Designing a nanobody against a Flexivirga WXG100 protein

The target is a WXG100 family type VII secretion target from Flexivirga. The nanobody sits against a largely helical site, where a stretch rich in charged side chains leads into a hydrophobic patch. Every structure and binding effect described here is computed, and none has been measured.

Target sequence: MSDDPEQIRAQARRAARLAAEARQAATAVTSNTSIQWHSSGADRYRSKLSERAAEFRHRAGDFDELSRLLYSHARHVEDHERAIGTVMDGAGKVIDPLRLFS

Starting nanobody: EVQLLESGGGEVQPGGSLRLSCAASGFTNTILRMSWYRQAPGKQREWVSTIFASGTTDYAESVKGRFTISRDNAKNTLYLQMSSLRAEDTAVYYCAAVGVNVLTGQFSYYWGQGTLVTVKP

Predicted starting complex, target first:
Amino acid sequence: MSDDPEQIRAQARRAARLAAEARQAATAVTSNTSIQWHSSGADRYRSKLSERAAEFRHRAGDFDELSRLLYSHARHVEDHERAIGTVMDGAGKVIDPLRLFS
Amino acid sequence: EVQLLESGGGEVQPGGSLRLSCAASGFTNTILRMSWYRQAPGKQREWVSTIFASGTTDYAESVKGRFTISRDNAKNTLYLQMSSLRAEDTAVYYCAAVGVNVLTGQFSYYWGQGTLVTVKP
């Protein structure tokens, strides 16, 4: 069921760190595409490096999207917990929040 | 089951335009990005363009300025608008998607069957 919002945000931060690592890998790969070699072998090598850099950029993008989804999930869990706490306040009597929305 | 189904391929003259579609269905997880790839006869499959759920796009250098990737979330359909087509754009074009189960963090990868684009010499 629902996780602790702080643990969810921790996983969101981990995803963001993995995105940054993937971008560093993409940058390292693209720095090799600036090599001053002028041959058909060098052109094929640069093309393969460009494809590999795109792969790392896309992995970085995937982790960014996951991080964003995890932050959104944490907010949803927090909002649900706050709504439940608010409804339960009145002198120990429980007001069923699901009934309010059914 | 998850399905990606491409359409819109065909024959076109150099300088012409086509719009490819990829209808997505059967997904039970969240789609993080969708992409187009292509494979010309005798060549390796190569990446063409990507769109993320956020709307951010990315293009291979060979197609920048000529191709536009887009999504219609209501129709769950990916598009590739291709213009200023050249003979080297002749290939089978494939739709691909990356999904994630947000609760487990598990990524999943999906491919379509392809649609042929032929740019006449």
């Amino acid at each position: 069921m629902s996780d602790d919002p702080e643990q969810i945000r921790a996983q969101a931060r981990r995803a963001a760190r993995l995105a940054a690592e993937a971008r560093q890998a993409a940058t390292a790969v693209t720095s090799n595409t600036s090599i001053q070699w002028h041959s058909s072998g060098a052109d094929r090598y640069r093309s393969k490096l460009s494809e590999r850099a795109a792969e790392f950029r896309h992995r970085a993008g995937d982790f960014d999207e996951l991080s964003r989804l995890l932050y959104s999930h944490a907010r949803h869990v927090e909002d649900h917990e706050r709504a439940i706490g608010t409804v339960m306040d009145g002198a120990g009597k429980v007001i069923d929040p699901l009934r309010l929305f059914s | 089951e998850v399905q990606l189904l491409e359409s819109g391929g065909g024959e076109v003259q150099p300088g012409g335009s086509l719009r490819l579609s990829c209808a997505a269905s059967g997904f039970t997880n969240t789609i993080l990005r969708m992409s187009w790839y292509r494979q010309a006869p005798g060549k390796q499959r190569e990446w063409v363009s990507t769109i993320f759920a956020s709307g951010t796009t990315d293009y291979a250098e060979s197609v920048k300025g000529r191709f536009t990737i887009s999504r219609d979330n209501a129709k769950n359909t990916l598009y590739l608008q291709m213009s200023s087509l050249r003979a080297e754009d002749t290939a089978v074009y494939y739709c691909a998607a990356v999904g994630v189960n947000v609760l487990t963090g598990q990524f999943s990868y999906y491919w379509g069957q392809g649609t042929l684009v032929t740019v006449k010499p």

Residues are numbered sequentially along each chain, without an antibody numbering scheme. CDR1, CDR2 and CDR3 are the nanobody's binding loops. Each mutant is made from, and compared with, the working design, meaning the best nanobody so far.

What does V98Y, in CDR3, do to the starting design?

Prediction: This mutant is expected to be a weaker binder. Val98 only grazes target Asp62, and with tyrosine there the complex cannot be placed reliably. A rigid aromatic ring may fit this spot poorly.

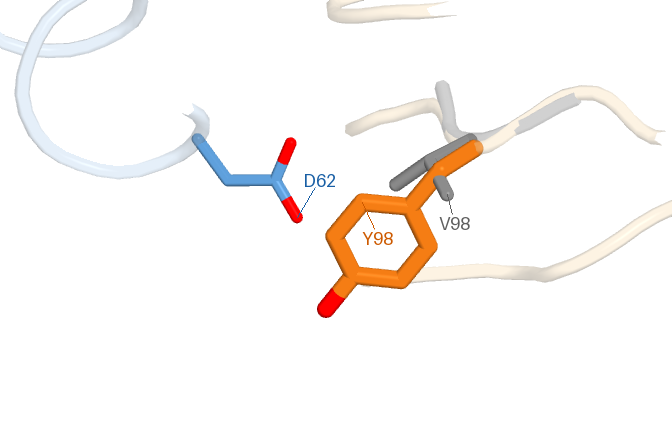
V98Y beside target Asp62, overlaid on the earlier pose, with the old side chain gray, the new one orange and the target blue. Here and below, any dashes link polar atoms that lie close in one sampled model; the text follows the consensus of the predictions, so the two can differ.

How does L32V in CDR1 fare together with V102I in CDR3?

Prediction: A far stronger binder is expected, and this becomes the working design. The shorter Val32 keeps target Glu65 but gives up Asp62, while the larger Ile102 keeps target Leu69 and reaches His73. Elsewhere, binder Phe107 gains contact with target Leu66, and binder Thr50 loses its hydrogen bond to target His58. Better hydrophobic packing may explain the gain, though neither substitution can be credited alone.

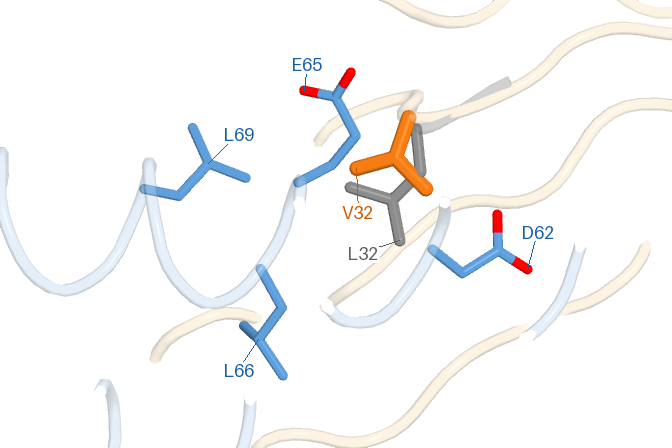
L32V with target Asp62, Glu65, Leu66 and Leu69.

What happens when T30W puts tryptophan in CDR1?

Prediction: The result is expected to be a much weaker binder. Thr30 rests against target Leu69, whereas the mutant has no dependable binding arrangement. Tryptophan can pack well against leucine, but this position may need threonine's small size or its hydroxyl.

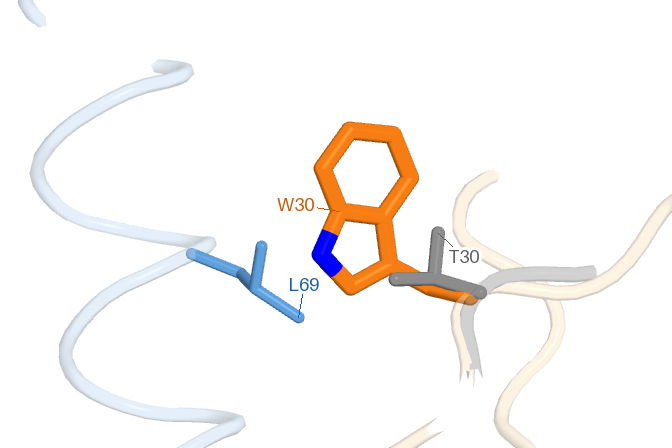
T30W near target Leu69, overlaid on the earlier pose.

How does T50Q, in CDR2, affect binding?

Prediction: A much weaker binder is expected. Thr50 lies against target His58, and the glutamine mutant cannot be docked with confidence. Both side chains are polar, so glutamine's extra length may be the difficulty beside a histidine already surrounded by binder residues.

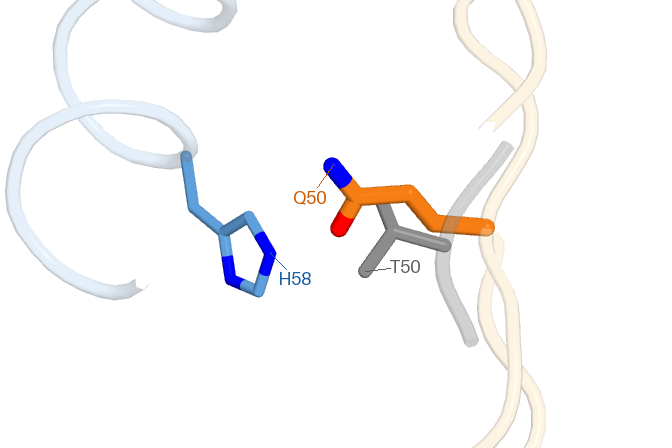
T50Q beside target His58.

What follows from R33I in CDR1 with I102V in CDR3?

Prediction: The mutant is expected to be a far weaker binder. Arg33 touches target His58 and forms a salt bridge, a pairing of opposite charges, with Asp62. Isoleucine cannot make that bridge, and I102V trims the side chain that reaches target His73. No reliable complex emerges to show which change matters more.

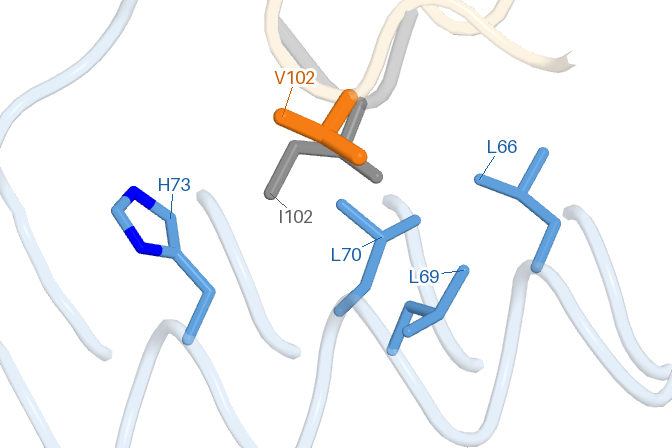
I102V with target Leu66, Leu69, Leu70 and His73, overlaid on the earlier pose.

And if I102V is paired with V98R, also in CDR3?

Prediction: This is expected to be about as strong a binder as the working design, which stays in place. Arg98 turns a marginal contact with target Asp62 into a salt bridge. Val102 keeps target Leu69 and trades His73 for target Leu70 and Leu100, while binder Phe52 loses target Glu65. Gains and losses may cancel. Since I102V is tolerated here, R33I looks the likelier cause of the previous drop.

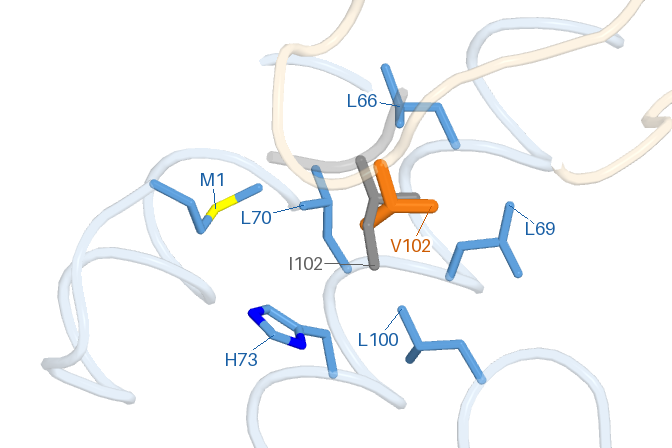
I102V with target Met1, Leu66, Leu69, Leu70, His73 and Leu100.

What is the effect of S54N in CDR2 plus F107Y in CDR3?

Prediction: Together they are expected to give a much weaker binder. Ser54 hydrogen-bonds to target Glu65 through both backbone and side chain, and Phe107 nestles against target Asp62, Phe63 and Leu66. Asparagine may upset the hydrogen-bond geometry, or tyrosine's hydroxyl may be costly to bury. The mutant's placement is too uncertain to tell.

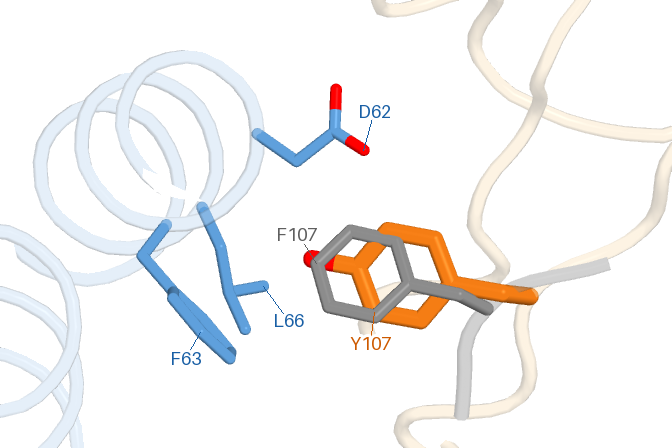
F107Y with target Asp62, Phe63 and Leu66.

How does CDR2 respond to T50R with F52G?

Prediction: This mutant is expected to be a far weaker binder, with no trustworthy model of its complex. Thr50 and Phe52 both contact target His58, and the Phe52 ring also covers Gly61 and Glu65. Glycine removes that cover, while arginine puts a long, charged chain in place of a compact one. Either could be responsible.

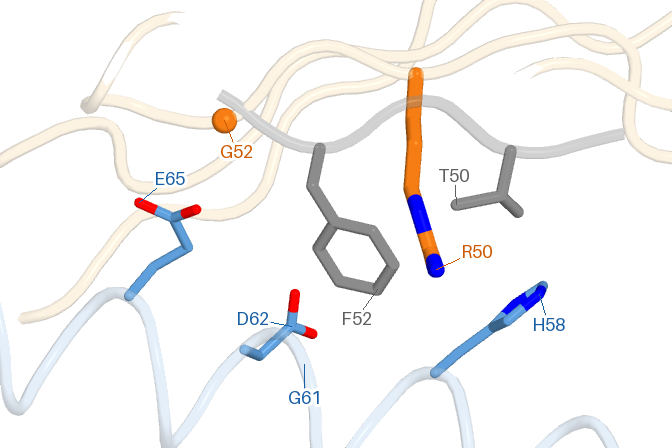
T50R and F52G with target His58, Gly61, Asp62 and Glu65.

What comes of combining R33Y in CDR1 and V98H in CDR3?

Prediction: A far weaker binder is expected, and its position on the target is unresolved. Both original residues lie by target Asp62, Arg33 in a salt bridge and Val98 just within reach. Tyrosine is uncharged and histidine mostly so at neutral pH, which probably leaves the aspartate without a positive partner.

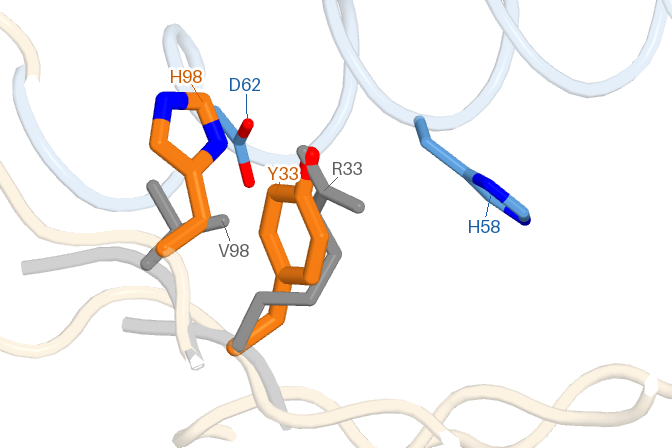
R33Y and V98H with target His58 and Asp62, overlaid on the earlier pose.

What does T30V do in CDR1?

Prediction: It is expected to make a much weaker binder. Valine has nearly the shape of threonine and might seem suited to target Leu69, yet no convincing complex results. That contact does not explain the loss. As both valine and tryptophan fare badly, the threonine hydroxyl may help shape the loop.

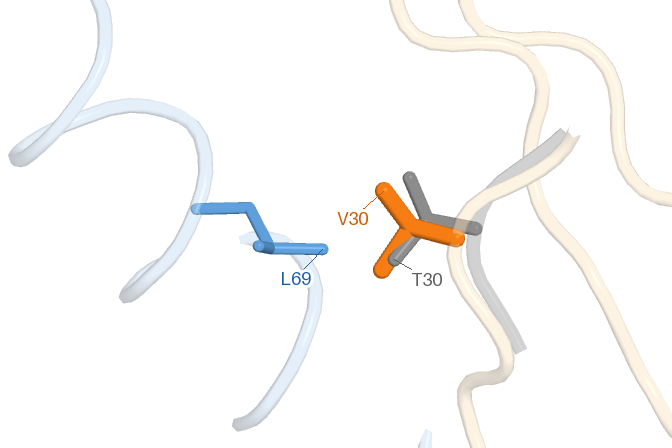
T30V near target Leu69, overlaid on the earlier pose.

Where do D58S in CDR2 and L103V in CDR3 leave the nanobody?

Prediction: It is expected to be a much weaker binder. Binder Asp58 makes a salt bridge with target Arg57 and a hydrogen bond with target His58, while Leu103 touches target Met1. Serine lacks the charge and valine has less reach. The mutant has no well-defined fit, and the two effects cannot be separated.

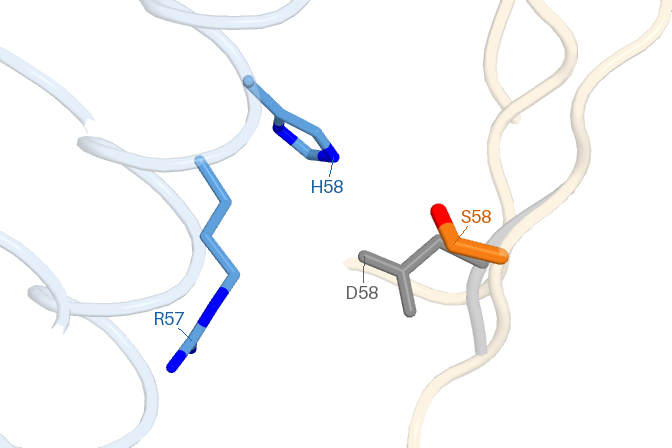
D58S with target Arg57 and His58.

What about D58E in CDR2, combined with I102V?

Prediction: Here too a far weaker binder is expected, without a reliable bound structure. Glutamate keeps the charge that pairs with target Arg57 but carries it one carbon farther out. Valine may lose target His73, though it is tolerated alongside V98R. This suggests, without isolating the cause, that aspartate's length matters as well as its charge.

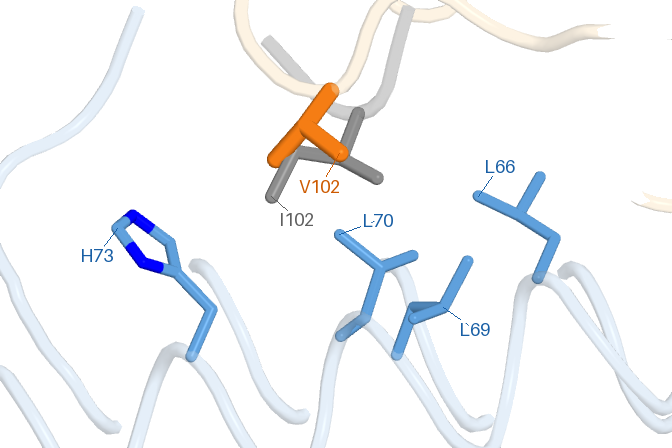
I102V overlaid on the earlier pose, among target Leu66, Leu69, Leu70 and His73.

How does the single CDR2 substitution S54Q compare?

Prediction: The mutant is expected to be a weaker binder. Gln54 leans on target Arg68 and no longer makes serine's hydrogen bonds to Glu65. The new contact apparently does not repay the loss of a short-range polar anchor.

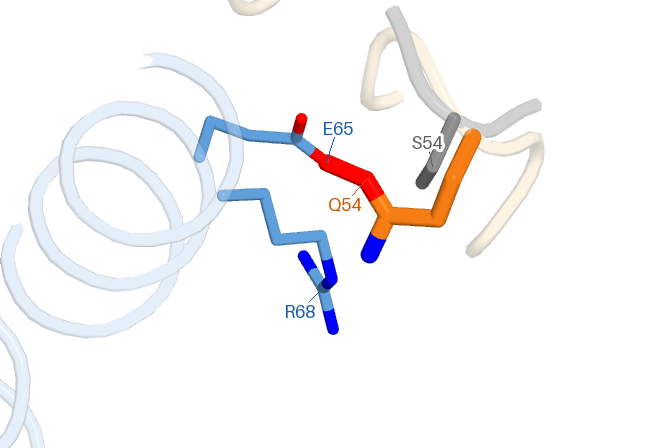
S54Q with target Glu65 and Arg68.

What results from A53N in CDR2 with V100I in CDR3?

Prediction: A weaker binder is expected. Asn53 makes a hydrogen bond to target Glu65, which alanine only brushes, but binder Ser54 loses its side-chain bond to that glutamate and binder Phe52 loses contact with it. Ile100 meets target Leu66 just as valine does, and framework Trp47 gains a backbone hydrogen bond to target Glu51. The new bonds may be worth less than the arrangement they displace.

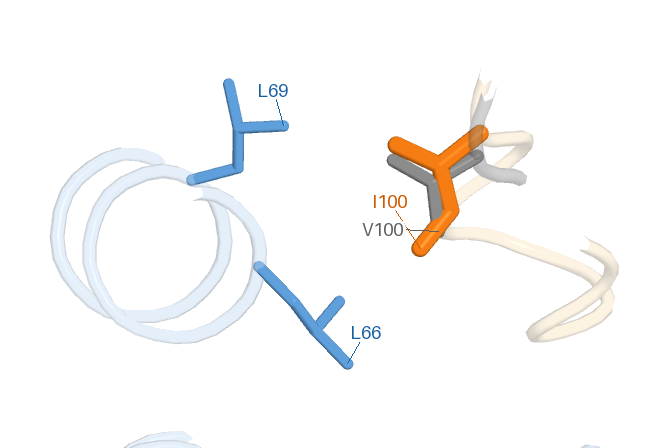
V100I with target Leu66 and Leu69.

What happens when G105L replaces a CDR3 glycine with leucine?

Prediction: This mutant is expected to be a stronger binder, and it becomes the working design. Gly105 scarcely reaches target Leu66, whereas Leu105 settles against target Met1, Gln11 and Leu70. Binder Leu103 also gains a hydrogen bond from its backbone to that of target Met1. Leucine probably fills open space at the edge of the hydrophobic patch and may steady the loop.

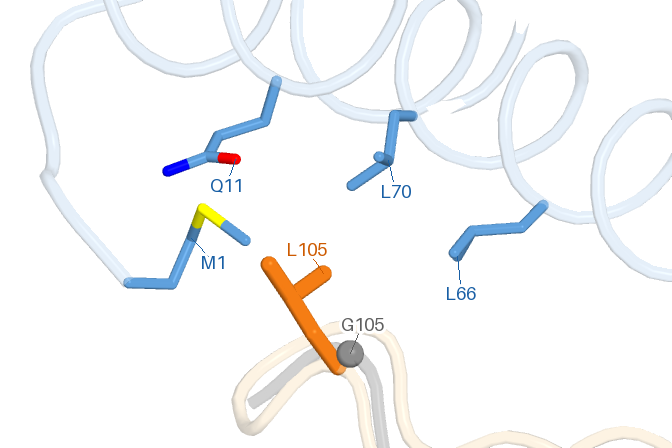
G105L with target Met1, Gln11, Leu66 and Leu70.

How do I102L and L105F fare together in CDR3?

Prediction: The pair is expected to yield a weaker binder. Leu102 keeps target Leu69 but loses His73. Phe105 touches the same target residues as Leu105, and the backbone bond between binder Leu103 and target Met1 disappears. Both replacements remain hydrophobic, so shape seems to matter here too.

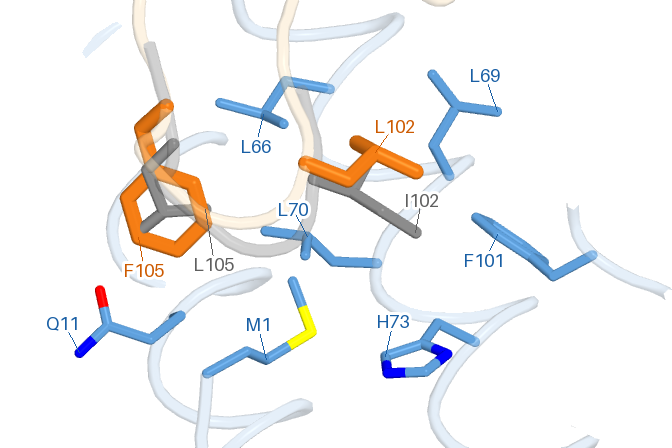
I102L and L105F with target residues including Met1, Gln11, Leu69, Leu70 and His73.

What does F52L change in CDR2?

Prediction: A much weaker binder is expected. In the working design, Phe52 lies over target His58 and Gly61, but with leucine no credible complex is found. Glycine leaves a shallow opening on a helix, which a flat ring probably covers better than a branched chain can.

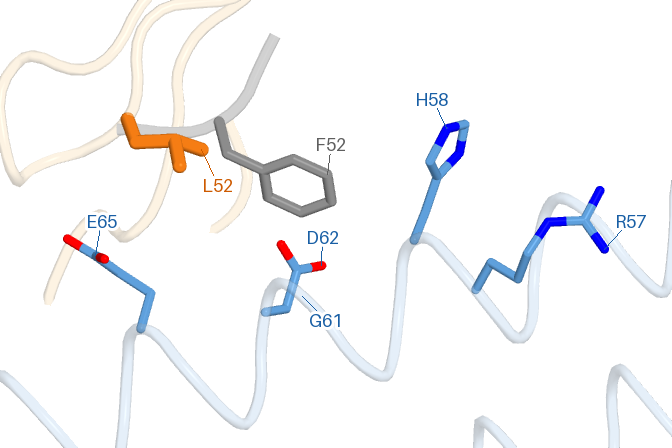
F52L with target Arg57, His58, Gly61, Asp62 and Glu65.

What is the outcome of V32Y in CDR1 with F107N in CDR3?

Prediction: The mutant is expected to be a far weaker binder. Tyr32 spreads beyond target Glu65 to Asp62, Leu66 and Leu69, but Asn107 makes no lasting contact where phenylalanine meets target Asp62, Phe63 and Leu66. Binder Ala53 gains target Glu65, and Ile102 exchanges target His73 for Leu70. Binder Asp58 loses its hydrogen bond to target His58, and Leu105 loses target Gln11. Losing the Phe107 ring is a plausible cause, though the bulky tyrosine may also shift the interface.

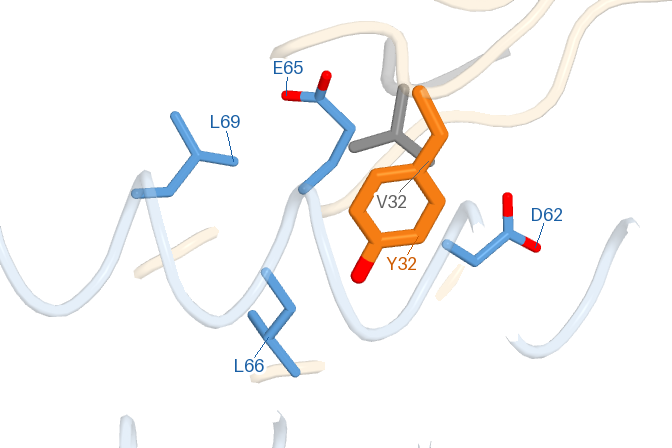
V32Y with target Asp62, Glu65, Leu66 and Leu69.

How does CDR3 respond to I102T with F107L?

Prediction: This is expected to be a much weaker binder, and its bound position is uncertain. Threonine brings a hydroxyl to where Ile102 meets target Leu69 and His73, while leucine removes the ring beside target Phe63 and Leu66. Either change could erode the hydrophobic packing.

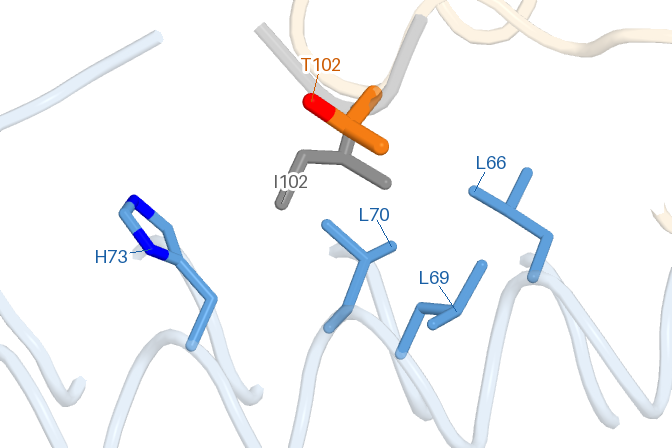
I102T with target Leu66, Leu69, Leu70 and His73, overlaid on the earlier pose.

The best design overall carries L32V, V102I and G105L. It is expected to be a far stronger binder than the starting nanobody, and its interface is modelled with moderate confidence.

Final nanobody: EVQLLESGGGEVQPGGSLRLSCAASGFTNTIVRMSWYRQAPGKQREWVSTIFASGTTDYAESVKGRFTISRDNAKNTLYLQMSSLRAEDTAVYYCAAVGVNILTLQFSYYWGQGTLVTVKP

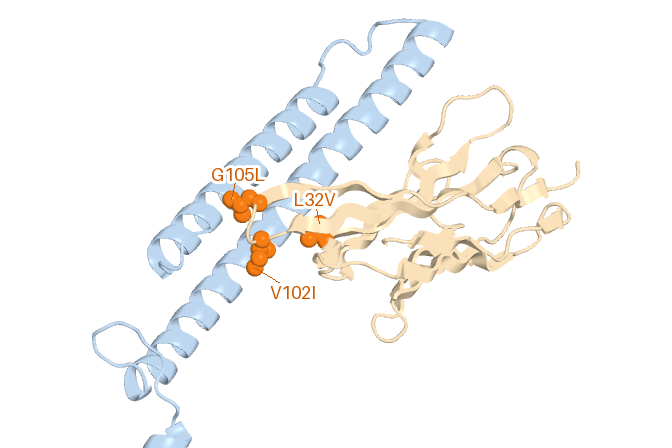
The whole final complex, with the target pale blue, the binder pale orange and the side chains changed by L32V, V102I and G105L as orange spheres.

On the charged stretch of this target, the predictions favor complementary side chains of the right length: binder Arg33 for target Asp62, binder Asp58 for target Arg57 and His58, and a small Ser54 whose backbone bonds to target Glu65. Binder Trp47, the compact Thr50 and the aromatic Phe52 surround target His58, with Phe52 also covering Gly61. In CDR1, the favored design has Val32 beside target Glu65 and Thr30 against target Leu69.

On the hydrophobic patch, the predictions favor well-fitted nonpolar side chains from CDR3: Phe107 against target Phe63 and Leu66, Val100 on target Leu66, Ile102 across target Leu69 and His73, Leu103 on target Met1, and Leu105 among target Met1, Gln11 and Leu70. Several of these preferences rest on paired substitutions and are less certain than those tested singly.

The predictions argue against removing the binder's salt bridges or its rings at 52 and 107, lengthening its side chains at 50, 54 or 58, and putting a ring at 98. They also counsel care with seemingly mild swaps such as T30V, and favor adding contact where there is room while leaving the existing anchors in place.